Designing a minibinder against a macro domain

How does a small helical protein hold on to a surface made mostly of loops, where charged side chains sit beside exposed aromatic rings and open stretches of backbone? Every polar group it covers gives up water and needs something in return. That is the problem posed by our target, a macro domain-containing protein from Eumetazoa.

Here is the target: MPLNFREIHGDLFSASSNTSLAHCVSRDMCMGKGIATLFRDKFGQIDELKSQNVPIGDCAYITADDRCVFYLVTKEKYFHKPTMTTLESSLRIMRDLCMKNNVHHLAMPRIGCGLDKLNWNQVSKLIQHVFAEDDIEITIYTI

And here is our starting binder, 84 residues long: GMSKKERKRLEDQFEVVLKEAEKEEPELAKFDFHDENFDLDKYFSLVRRFLRKAKKNGSGSKKVLKFTEENLDKLKAYYASNDN

All structures and outcomes are computed rather than measured, with each change in binding reflecting how a structure prediction model rates that variant's interface.

At the start, the binder's first helix lies against target K77, Y78 and F79. A binder loop runs past target K33, G34 and L115, and the binder's last helix and tail meet target K81. Mutations always belong to the binder. Each variant is built from, and compared with, the best design so far, which we call the reference.

1. We begin with F14→M/E15→W, and the predicted effect is strongly negative. In the reference, both first-helix residues rest against target F79, and E15 also forms a salt bridge with target K77. The variant cannot be placed on the target with confidence. Losing a ring and a charge pair together is a plausible cause, though we cannot divide the blame.

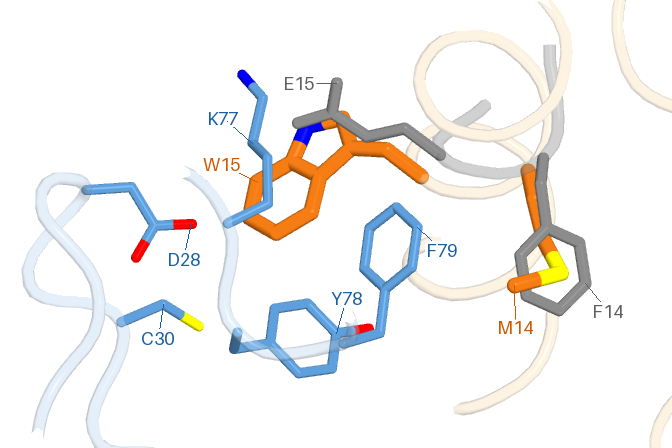
E15→W and F14→M near target K77, Y78 and F79, with old side chains in gray, new ones in orange and target residues in blue. In every panel, a dashed line is a polar contact in that particular model; a bond that most other predictions lack is treated as absent in the text.

2. With F31→Y/F33→Y, the modelled interaction is essentially unchanged. Each loop ring gains a hydroxyl. Position 31 still only grazes the target, while Y33 keeps its backbone hydrogen bond to target L115 and most of its packing, losing target F79. Other small gains and losses may cancel. We keep the starting design as the reference.

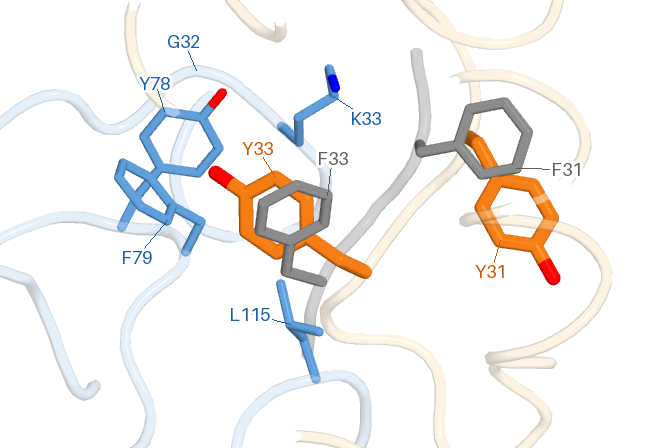
F33→Y and F31→Y beside target K33, Y78, F79 and L115.

3. F33→E/D35→L gives a far poorer predicted binder, with no reliable placement. Binder F33 had nestled among target K33, Y78, F79 and L115, whereas D35 only brushed target G114. A carboxylate probably suits that largely nonpolar nook badly, although replacing the aspartate may carry its own cost.

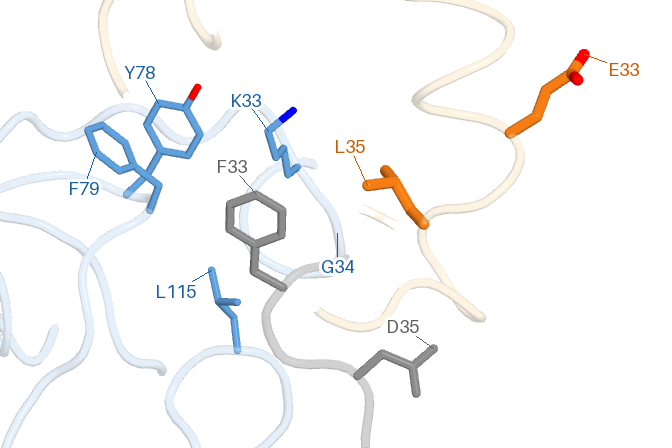
F33→E and D35→L laid onto the reference pose, with target K33, G34, Y78, F79 and L115.

4. Next comes E22→I/D35→Q, and the modelled interaction gets much weaker. On the first helix, E22 had made a salt bridge with target K33 and a hydrogen bond to target Y78. Isoleucine can do neither. That is a tempting explanation, but D35 changes here too, and there is no trustworthy complex to inspect.

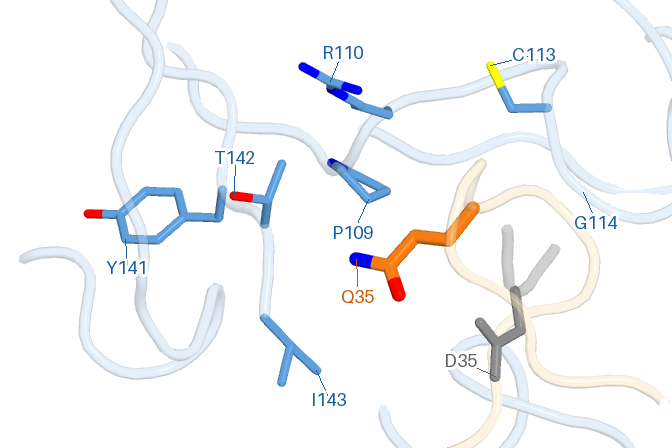
D35→Q with target P109, R110, C113 and G114.

5. For F14→M/E36→Y, the predicted effect is negative. The binder gives up the ring that touched target F79, along with the loop glutamate that paired with target R110 and lay against target C113. Tyrosine cannot replace that charge. Either loss could matter, and the variant's position on the target is uncertain.

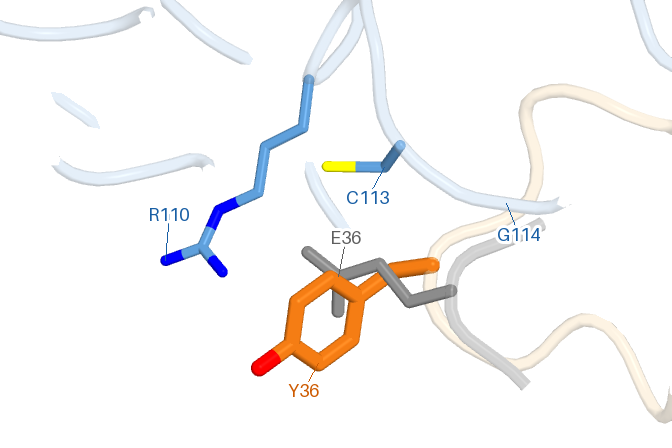
E36→Y with target R110, C113 and G114.

6. Y78→D/N84→S makes the modelled interaction much weaker. Binder Y78, in the fourth helix, had lain against target K81, while the terminal N84 hydrogen-bonded to the backbone of target P82 and D116. No dependable arrangement emerges for the variant. Both replacements are shorter, so they may offer too little surface and reach.

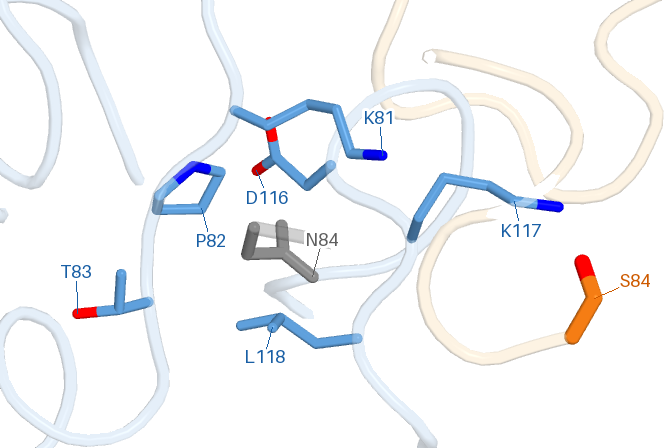
N84→S laid onto the reference pose, near target K81, P82, T83 and D116.

7. H34→Q/Y78→W yields a better predicted binder. In the binder loop, histidine had only skimmed the target, but glutamine touches target C24 and hydrogen-bonds to its backbone. W78 preserves the tyrosine's packing and backbone hydrogen bond with target K81, while binder F14 loses contact with target F79. The flexible amide finding a partner may explain the gain, though the larger ring could contribute. Both mutations enter the reference.

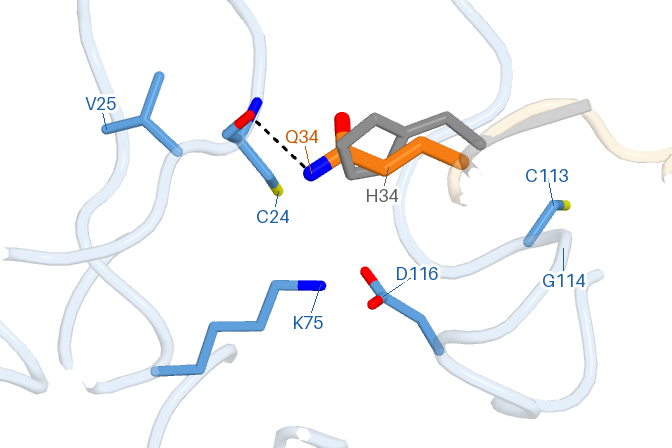
H34→Q among target C24, C113, G114 and D116.

8. Now take E11→L/A29→K, whose predicted effect is positive. By this stage, E11 on the first helix makes only glancing contact with target F79 and H80. Leucine settles against that F79 ring, plausibly a better match for a nonpolar side chain. Position 29 stays at the fringe, and binder Y79 stops leaning on target K81. We carry both mutations forward without knowing their separate shares.

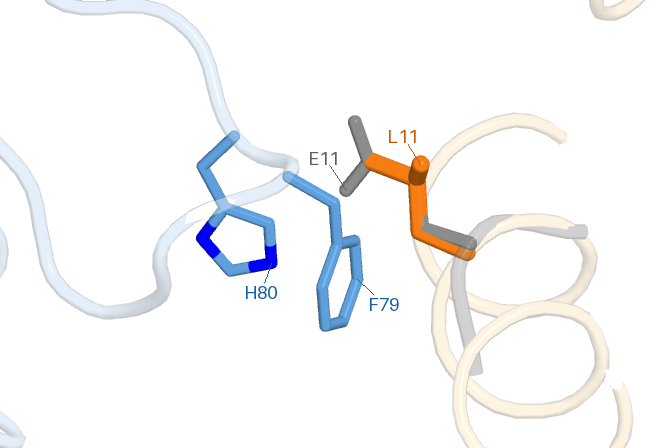
E11→L beside target F79 and H80.

9. With E22→W/F33→V, the modelled interaction gets weaker. Tryptophan touches target K33, but the salt bridge is gone, as is the hydrogen bond to target Y78. Valine keeps the backbone bond and packing with target L115, yet no longer reaches target K33, Y78 or F79. Holding the backbone in place seems insufficient when both side chains give up so much.

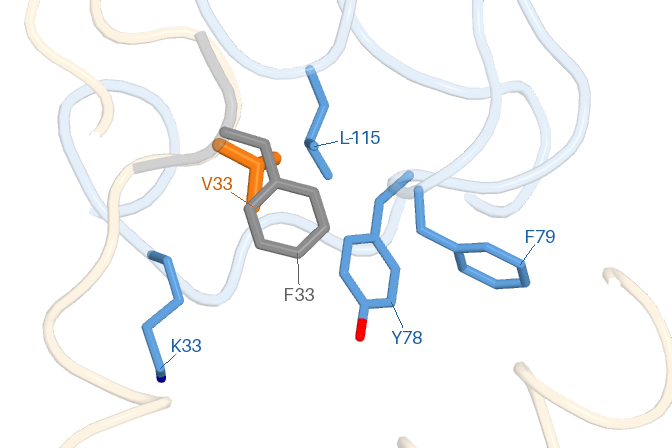
F33→V with target K33, Y78, F79 and L115.

10. K8→E/K30→E makes the modelled interaction stronger. Neither helical position has a lasting target contact, before or after. Elsewhere, binder L40 gains contact with target L115, while several contacts with target K33 and Y78 disappear. Direct contacts do not explain this result. Perhaps two charge reversals suit a lysine-rich site, or perhaps they adjust how the binder's helices sit. This variant becomes the reference.

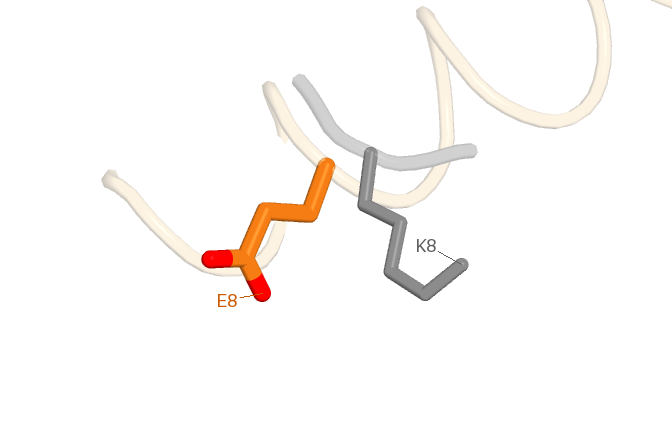
K8→E, with no target residue near enough to be drawn.

11. D32→Q/Q34→I produces a much poorer predicted binder. Loop position 32 stays against target G34, although it loses its charge. Isoleucine at 34 cannot make glutamine's hydrogen bond to the backbone of target C24, and merely grazes its surroundings. This fits the idea that the amide matters, without isolating it.

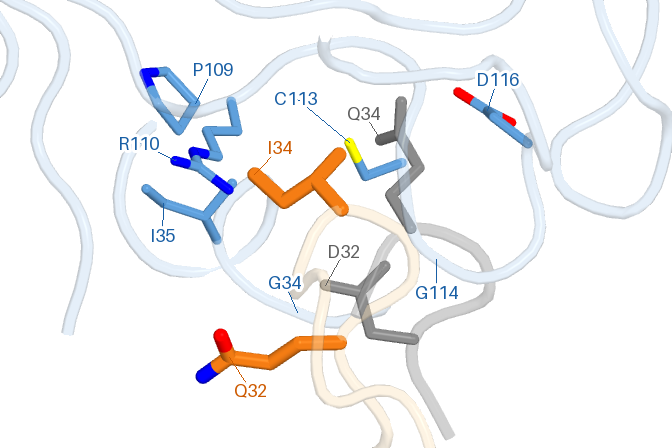
Q34→I and D32→Q near target G34, I35, R110, C113 and G114.

12. The predicted effect of S81→K/D83→M is strongly negative. Both tail residues had hydrogen-bonded through their backbones to target K81, and the variant has no convincing bound arrangement. Backbone bonds can survive a change of side chain in principle. Here, adding a positive charge and removing a negative one near that lysine may displace the tail.

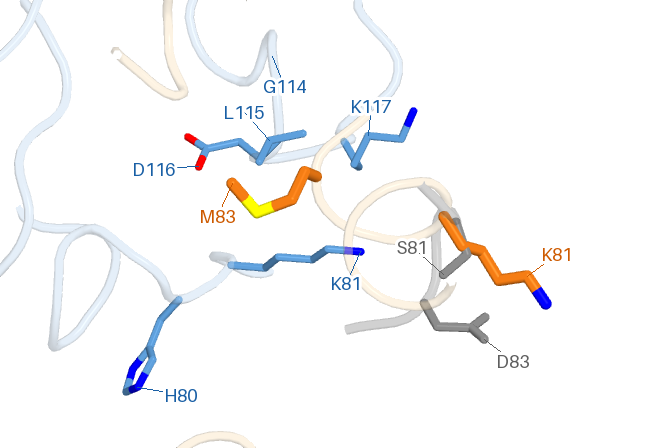
D83→M and S81→K laid onto the reference pose, near target H80, K81, D116 and K117.

13. For D35→A/S45→G, the modelled interaction gets much weaker. Alanine actually gains a backbone hydrogen bond with target G114, and position 45 stays off the interface, but binder L40 leaves target L115. Glycine may loosen the third helix, or the aspartate may have supported the loop's shape. The contacts alone do not settle it.

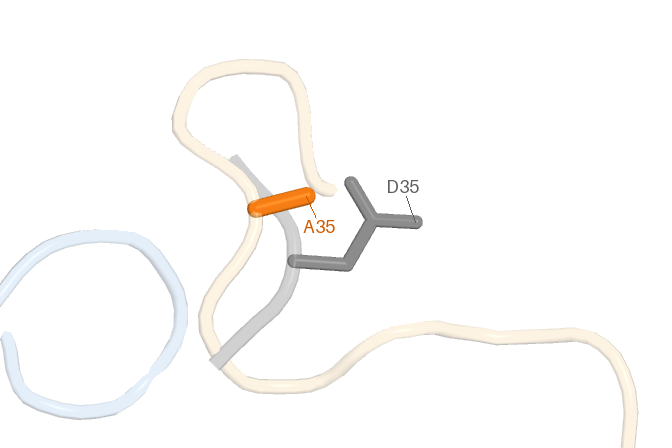
D35→A, with no target residue within drawing distance.

14. Q34→D/W78→Y is a far poorer predicted binder. Position 34 loses its hydrogen bond to target C24 and brings a negative charge close to target D116. The restored tyrosine makes the same kinds of contact with target K81 as tryptophan does. Repulsion and the missing bond are therefore the likelier causes, and renewed hydrogen bonds from binder N84 do not compensate.

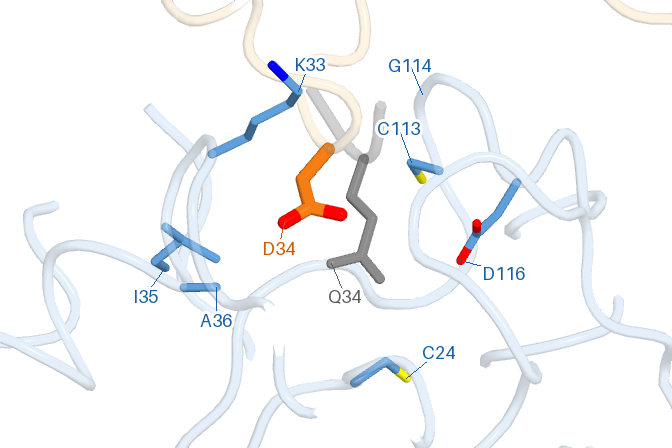
Q34→D among target C24, C113, G114 and D116.

15. With Q13→F/S61→I, we see a large negative predicted effect. Neither position, one in the first helix and one in a loop, holds a target contact in either design. Binder L40 loses target L115, while contacts with target K33 and Y78 return. There is no direct explanation here, though two new hydrophobic side chains might disturb the binder's fold.

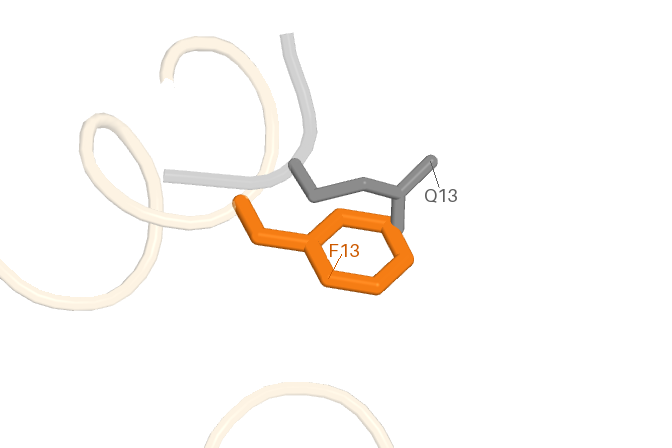
Q13→F, with no target residue close enough to show.

16. D35→A/Y43→F leaves the modelled interaction much weaker. Alanine again makes a backbone bond to target G114, and position 43, in the third helix, has no persistent target contact. Binder L40 loses target L115, and binder A80 loses its bond to target K117. Every variant replacing D35 has fared badly, which suggests a structural role, but each carries a second mutation.

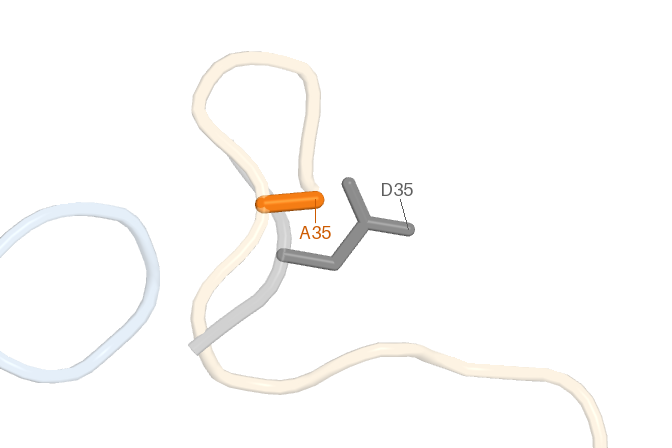
D35→A, with no target residue near enough to appear.

17. K29→Q/D32→E has a negative predicted effect. Position 29 remains peripheral and loses its charge. The longer glutamate at 32 keeps contact with target G34 and adds packing on target I35, plus a hydrogen bond to its backbone. These added contacts do not account for the decline, so a busier interface need not be a better one.

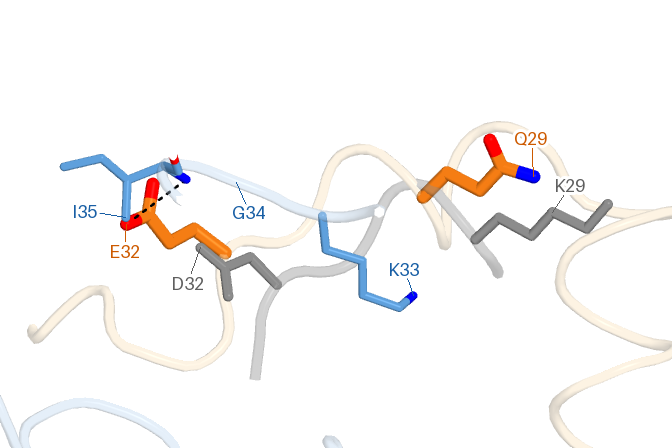
D32→E and K29→Q beside target K33, G34 and I35.

18. With L11→F/N84→D, the modelled interaction becomes much weaker. Phenylalanine touches target F79 and H80, as leucine does, but the terminal residue lets go of target T83. Binder E22 loses its hydrogen bond to target Y78, binder L40 and A80 lose their contacts, and binder E15 approaches the like-charged target D28. Such scattered changes suggest a shift of the whole binder, which either mutation could cause.

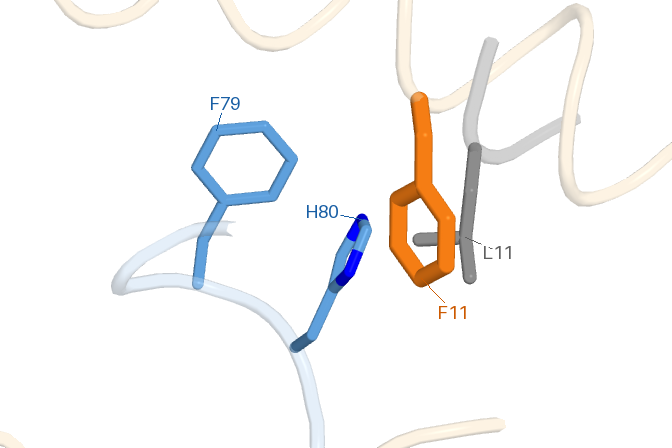
L11→F beside target F79 and H80.

The best design overall is therefore variant 10, which carries K8→E/E11→L/A29→K/K30→E/H34→Q/Y78→W. It is a far better predicted binder than the starting design, and its interface is modelled with confidence.

Its sequence is: GMSKKERERLLDQFEVVLKEAEKEEPELKEFDFQDENFDLDKYFSLVRRFLRKAKKNGSGSKKVLKFTEENLDKLKAWYASNDN

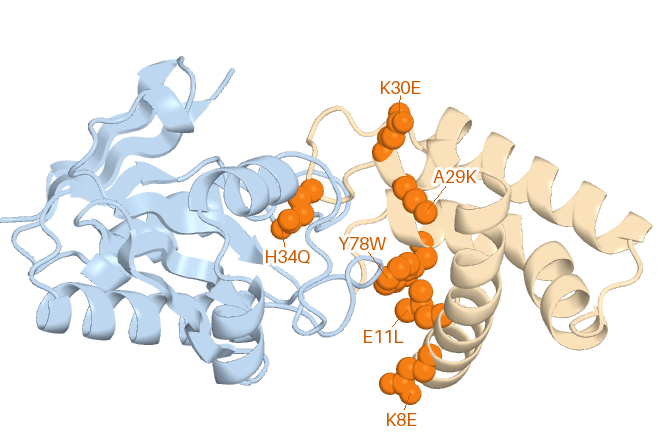
The whole final complex, with the target in pale blue, the binder in pale orange and side chains that differ from the start as orange spheres.

So what does this target want? The predictions favor nonpolar cover for target F79 and L115. Binder L11 and L18 meet the former, F38 and L40 meet the latter, and the rings of F33 and Y79 span both, with tyrosine also tolerated at 33. Around that patch, they favor glutamates at binder positions 15 and 22, paired with target K77 and K33, and a neutral amide at 34 that reaches the backbone of target C24. At target K81, they favor an aromatic residue at binder position 78 and a tail whose backbone offers hydrogen bonds from positions 81 and 83.

Because the mutations come in pairs, the cautions remain inferences. The predictions argue against a small or charged residue at binder position 33, an acidic or hydrophobic one at 34, a more positive tail, and replacing D35 or N84. They favor added negative charge away from the interface, at binder positions 8 and 30, but not where it faces target D116.